The target is a bacterial SCP orthologue domain-containing protein from Actinospica acidithermotolerans.

Target sequence: MDRKELAAAVRESVRAFAQKVPGRSVELRVPPFVAVQCVEGPRHTRGTPPNIVETDAATWLALADGSLVWADAIADGRVRASGPRSDLSAFLPL

Starting nanobody sequence: QVQLQESGGGLVQPGGSLRLSCAASGSTSSIKSIGWYRQVPGKERELVATITSSDYPYFADSARGRFTISRGNAKNTVYLQMNNLKPEDTAVYYCWSLLDWESDDETWGQGTQVTVSS

Predicted starting complex, target first:
């Protein structure tokens, strides 16, 4: 998959996730391609810990299609999730 | 507006090391991701490494294990440490920054030459 195709696949699936799980309490980042706000709950405000999920393109696509389980991705260090609401396991796969 | 200035390129023997620096200036608080691309003449620019505003690194396969990316403490400078350099690492290295995830709003430096030759 070339860089354009990878970027398109990542952006499409991340945006689909945000449509499935709308909100402003978690920022999902798949650098260098895309980030969205998602998940219902209090919007992050200055002075509180942000909820951030960061992962690479291959890991995100595997989570989205169900070939990789969230718990394994966390255990292997392939997903970095910080903040009290950053567990996305209930919403995956897409 | 963000401006990027690279430094640290040069000539090095195979197996050697170089450290590239990228100084960002201007509206640097808007930078979402910053890092390095490289270009061999006649080929497309290829991503080498990036680091997000929360210090999450990304490495292309060709760089993984040999290169590291880091940020100066409280500074708008990003470093690419390149170890175990090979002739195929010869390229112009460009600092790159992303200002908006949604619109691909990006900024490029002017490039610095890295040459790995015996």
């Amino acid at each position: 998959m070339d860089r354009k195709e990878l970027a398109a696949a990542v952006r499409e699936s991340v945006r689909a996730f945000a449509q499935k799980v709308p909100g402003r309490s978690v920022e999902l980042r798949v650098p260098p391609f895309v980030a969205v706000q998602c998940v219902e709950g209090p919007r992050h405000t200055r002075g509180t810990p942000p909820n951030i999920v960061e992962t690479d393109a291959a890991t995100w696509l595997a989570l989205a299609d169900g070939s990789l389980v969230w718990a394994d991705a966390i255990a292997d260090g392939r997903v970095r999730a910080s903040g009290p609401r950053s567990d996305l396991s209930a919403f995956l796969p897409l | 507006q963000v401006q990027l200035q690279e430094s640290g390129g040069g000539l090095v023997q195979p197996g050697g090391s170089l450290r590239l620096s990228c100084a960002a200036s201007g509206s640097t608080s808007s930078i979402k991701s910053i890092g390095w691309y490289r270009q061999v003449p006649g080929k497309e620019r290829e991503l080498v490494a990036t680091i997000t505003s929360s210090d999450y690194p990304y490495f292309a396969d060709s760089a993984r294990g040999r290169f590291t990316i880091s940020r100066g403490n409280a500074k708008n400078t990003v470093y690419l440490q390149m170890n175990n350099l090979k002739p195929e690492d010869t390229a112009v290295y460009y600092c790159w920054s992303l200002l908006d995830w949604e619109s691909d709003d990006e900024t490029w430096g002017q490039g610095t030459q890295v040459t790995v030759s015996s």

All structures and binding effects described here are computed predictions, not experimental measurements.

Round 1 changes Y to F at position 56, in the binder's CDR2, and the variant is predicted to bind worse. The edit removes only a hydroxyl, but neither version is placed reliably on the target, so contacts cannot explain the loss. The starting design remains the parent sequence.

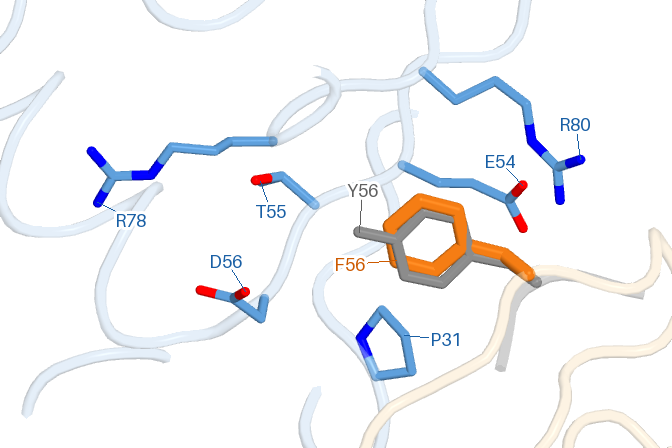
Y to F at position 56, with the old side chain gray, the new one orange, and target residues including P31, E54 and D56 blue. Only one of the repeated predictions is pictured each time, with dashes for its possible hydrogen bonds; the text counts only contacts that most of the models share.

Round 2 tries S to H at position 54, also in CDR2. By the model, this design is less likely to bind, and it is dropped. A small hydroxyl side chain becomes a bulkier ring, but the binding mode is still too uncertain to supply a reason.

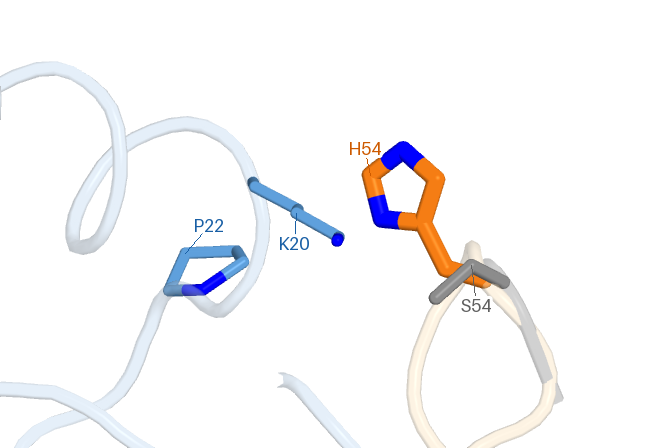
S to H at position 54, with the old binder superimposed on the new pose near target K20 and P22.

Round 3 combines S to V at position 33, in CDR1, with S to T at position 54. Predicted affinity increases, and this becomes the parent sequence. The binder now has a defined placement: its T54 hydrogen-bonds to target R29 and E54 and makes a backbone hydrogen bond with target R80, while its V33 only grazes target P32. Threonine keeps serine's hydroxyl and adds a methyl that may help orient it, though the two edits are not tested separately.

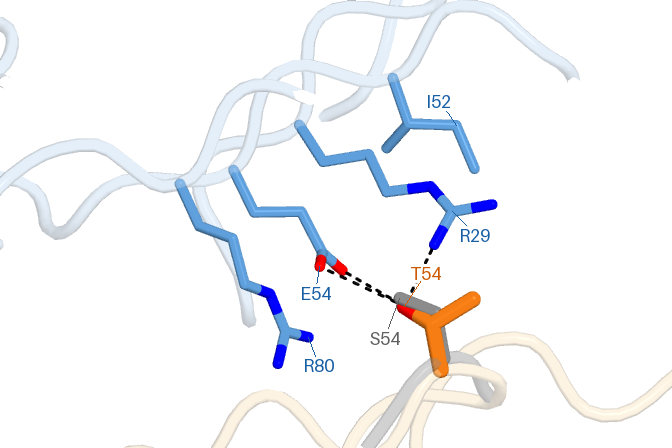
S to T at position 54, with target R29, I52, E54 and R80.

Round 4 makes T to M at position 52, in CDR2, and W to K at position 101, in CDR3. The result is a large predicted loss. In the parent sequence, T52 rests against target P31 and hydrogen-bonds to target E54, while W101 covers the nonpolar target stretch from P31 to A35. Methionine lacks the hydroxyl, and lysine replaces a broad ring with a charged chain. Either could explain why the variant has no dependable placement.

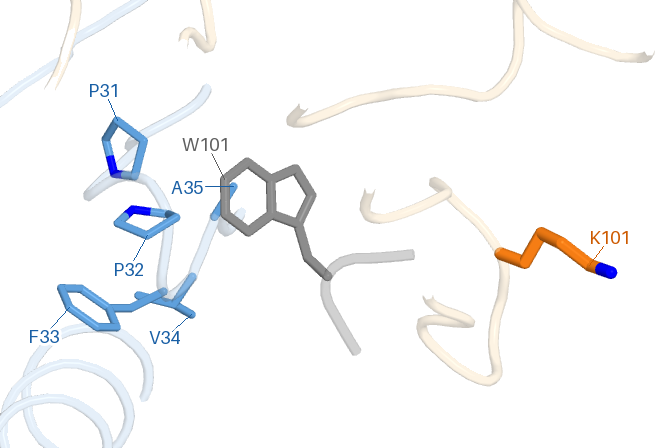
W to K at position 101, overlaid on the earlier pose beside target P31 to A35.

Round 5 changes V to F at position 33, Y to H at position 56 and Y to S at position 58, in CDR2. The design is predicted to bind far worse and cannot be positioned with confidence. Beforehand, binder Y56 lies against target P31, E54, T55 and R80 and hydrogen-bonds to the backbone of target D56, while binder Y58 contacts target P32. Shrinking both tyrosines may sacrifice packing, and the new ring at 33 may crowd the site.

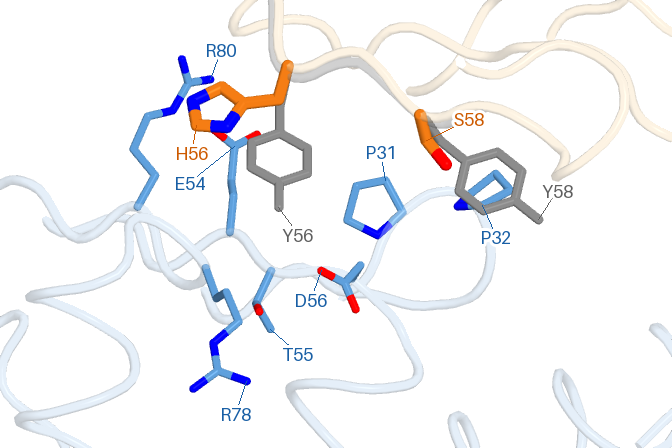
Y to H at position 56 and Y to S at position 58, overlaid on the earlier pose near target P31, P32 and D56.

Round 6 edits W to F at position 96, in CDR3, and predicted affinity decreases sharply. Binder W96 sits against target P32, whereas the variant finds no reliable pose. Proline rings pack well on aromatic faces, and the smaller phenylalanine probably cannot supply the same surface or support the loop in the same way.

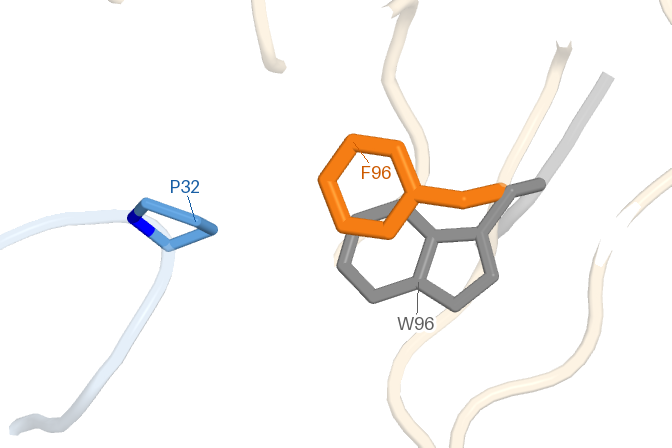
W to F at position 96, with target P32.

Round 7 pairs T to F at position 54 with Y to F at position 56. The model finds this variant far less likely to bind, and its placement becomes uncertain. Both edits remove hydroxyls, one bonded to target R29 and E54, the other to the backbone of target D56. A bulky nonpolar ring at 54 plausibly suits those charged neighbours poorly, but its effect is not isolated.

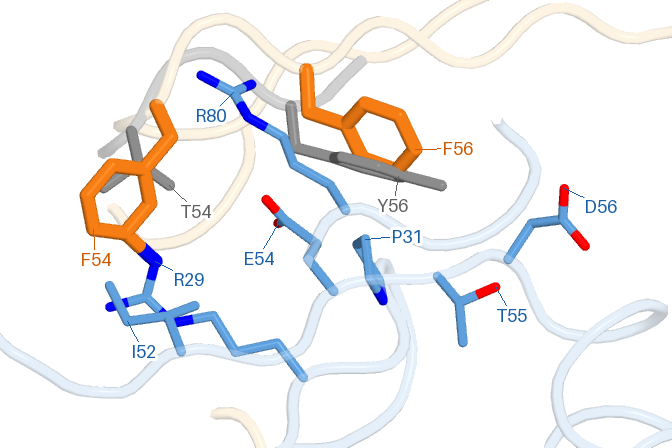
T to F at position 54 and Y to F at position 56, near target R29, E54 and D56.

Round 8 introduces Y to R at position 56 and E to Y at position 102, in CDR3. The modelled interface deteriorates severely, leaving no clear pose. Binder E102 gives up the charge behind its salt bridge with target R15, and arginine at 56 puts a positive charge where a ring lay against target R80. Both may contribute.

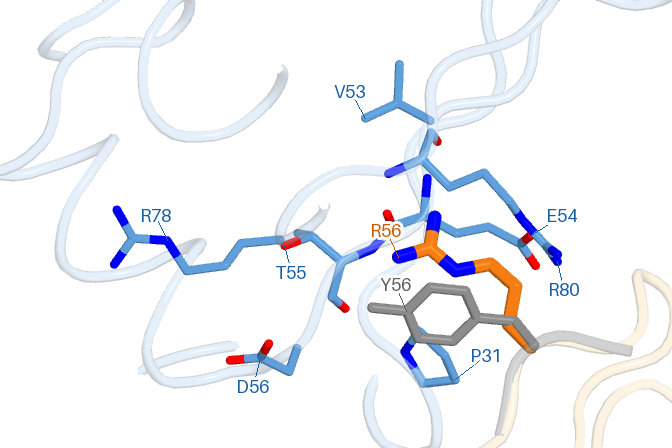
Y to R at position 56, overlaid on the earlier pose near target E54, D56, R78 and R80.

Round 9 makes V to I at position 33, S to I at position 53, in CDR2, and L to I at position 98, in CDR3. Predicted binding is far worse. Binder V33 and L98 only brush target P32, and binder S53 just reaches target R29, yet the variant loses its defined placement. Such light contacts do not explain so large a loss.

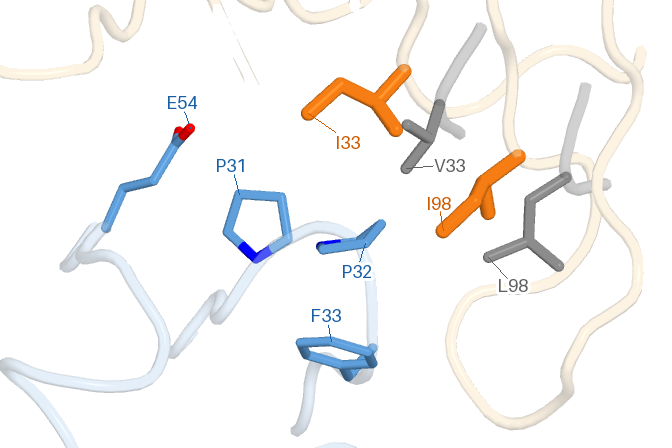
V to I at position 33 and L to I at position 98, near target P31, P32 and F33.

Round 10, still working from the round 3 design, changes S to D at position 53, D to G at position 55 and Y to F at position 56. The modelled interface improves, and all three CDR2 edits carry forward. Binder D53 turns a marginal contact with target R29 into a salt bridge, although binder T54 loses its hydrogen bond to that arginine. Binder G55, like the aspartate before it, hardly meets target R80, and binder F56 keeps the ring packing without the bond to target D56.

Elsewhere, binder framework residue E44 gains a salt bridge with target K4, and binder W101 reaches target R29. The charge pairing at 53 is a plausible cause, but the gain belongs to the group.

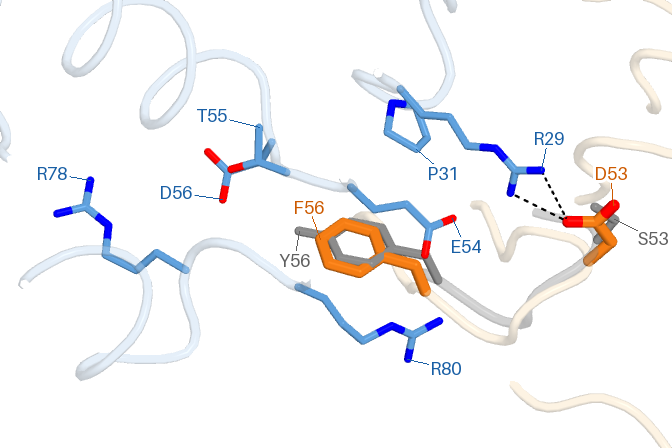
S to D at position 53 and Y to F at position 56, near target R29, E54 and R80.

Round 11 changes Y to V at position 58, giving a predicted gain and a new parent sequence. The tyrosine hydrogen-bonds to target R3 and leans on target P32, while the valine fits against target P31 and D56. Binder E102 regains its salt bridge with target R15, and binder T50 loses contact with target P32. A compact nonpolar side chain may let the binder seat more comfortably.

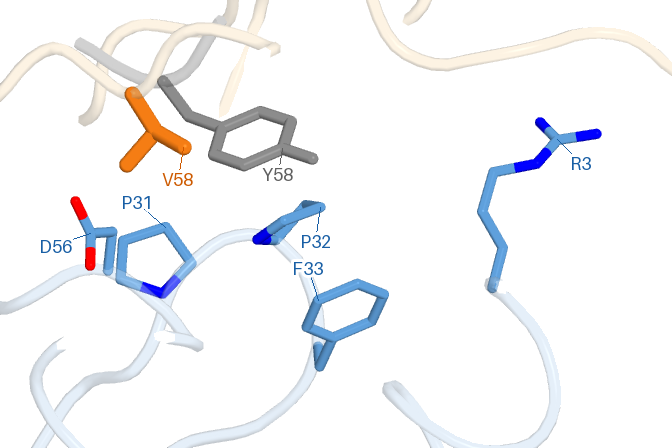
Y to V at position 58, with target R3, P31, P32 and D56.

Round 12 combines V to Y at position 58 with W to I at position 101. Predicted affinity decreases greatly. Binder Y58 touches target D56 but not P31, and binder I101 retains part of the nonpolar stretch while losing target R29 and P32. Binder L98 now contacts that proline, evidently without compensating. Both undoing the previous gain and reducing the coverage at 101 probably count.

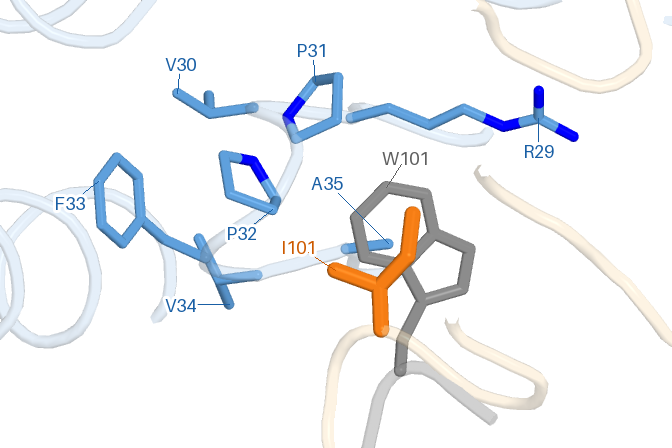
W to I at position 101, with target R29 to A35.

Round 13 tries T to R at position 52 and D to W at position 53. By the model, the variant is much less likely to bind, and no trustworthy pose emerges. The edits remove the hydroxyl that bonds to target E54 and the acid that pairs with target R29. Two large side chains may also be too much for this closely fitted part of CDR2.

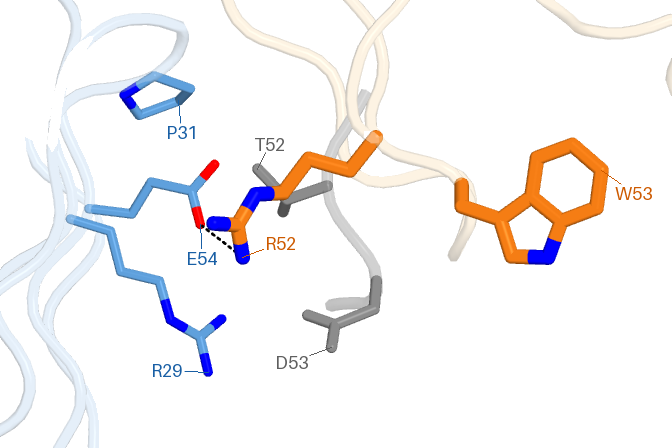
T to R at position 52 and D to W at position 53, with target R29, P31 and E54.

Round 14 changes F to Y at position 56. Predicted affinity is about the same, so the parent sequence keeps F56. Both rings lie against target E54, T55 and R80. Tyrosine adds contact with target P31 and hydrogen bonds to the backbone of target D56 and R78, but binder E102 loses its salt bridge with target R15. These changes may offset each other. Removing this hydroxyl gives a predicted loss in round 1, so its value seems to depend on the surrounding sequence.

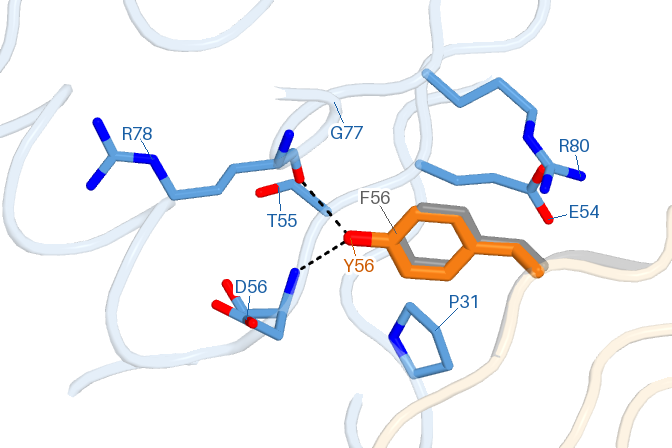
F to Y at position 56, near target P31, D56, R78 and R80.

Round 15 makes V to Y at position 58 and W to F at position 101, and the design is predicted to bind far worse. Binder Y58 contacts target P32 instead of P31 and D56, and binder F101 keeps most of tryptophan's partners but misses target F33. Binder T50 returns to target P32, while binder K32 comes close to target R29, a potentially repulsive pairing. Because position 58 also changes, the cost of the smaller ring alone is unknown.

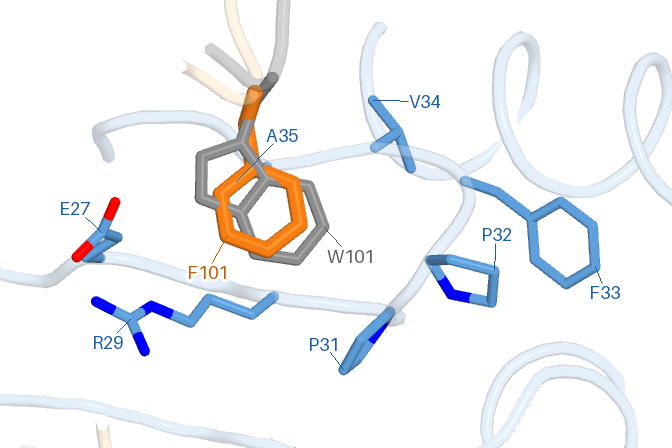
W to F at position 101, with target E27, R29 and P31 to A35.

Round 16 edits V to R at position 58. The modelled interface deteriorates markedly. Binder R58 keeps contact with target D56 and forms a salt bridge to it, and binder E106 gains another with target R3. However, position 58 no longer touches target P31, and binder W101 comes off target F33. The new charge pairs apparently do not repay the lost nonpolar packing.

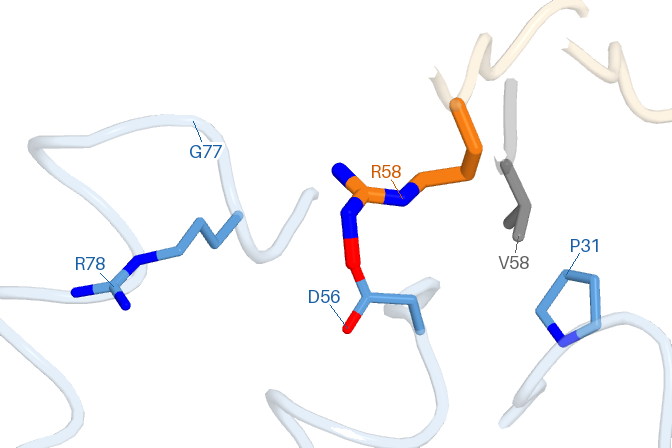
V to R at position 58, with target P31, D56, G77 and R78.

The best design overall comes from round 11 and is predicted to bind far better than the start, with a confidently modelled interface. It differs from the start by carrying V33, D53, T54, G55, F56 and V58.

Final sequence: QVQLQESGGGLVQPGGSLRLSCAASGSTSSIKVIGWYRQVPGKERELVATITDTGFPVFADSARGRFTISRGNAKNTVYLQMNNLKPEDTAVYYCWSLLDWESDDETWGQGTQVTVSS

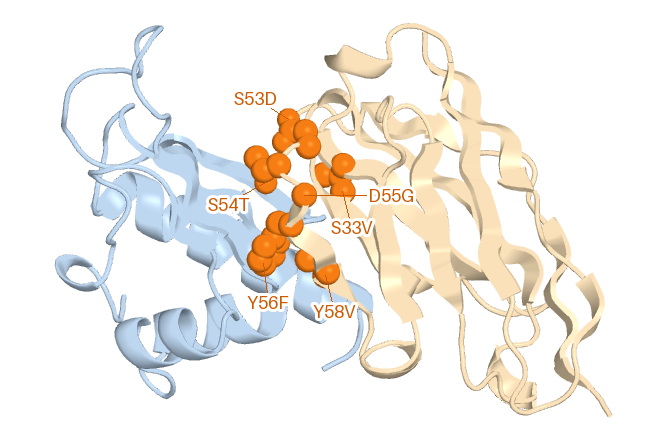
The final complex, with the target pale blue, the binder pale orange and side chains that differ from the start as orange spheres.

Against this target, the predictions favor broad aromatic side chains in CDR3, with binder W96 on target P32 and binder W101 across target R29 and P31 to A35. In CDR2 they favor small polar side chains: binder T52 and T54 hydrogen-bond to target E54, and the acidic binder D53 pairs with target R29. Binder T54 and G55 add backbone hydrogen bonds with target R80. Binder position 56 accepts either F or Y in the final setting, and position 58 does best with a compact valine against target P31 and D56. Acidic residues complete the interface, with binder E44 pairing with target R3 and K4, and binder E102 with target R15.

The predictions disfavor a smaller ring at binder position 96 and either Y or R at 58. With less certainty, since these edits come in combinations, they also disfavor bulky residues at binder positions 52 to 54 and replacing W101 or E102. Extra hydrogen bonds or salt bridges do not guarantee a predicted gain, particularly when they cost packing around target P31 to F33.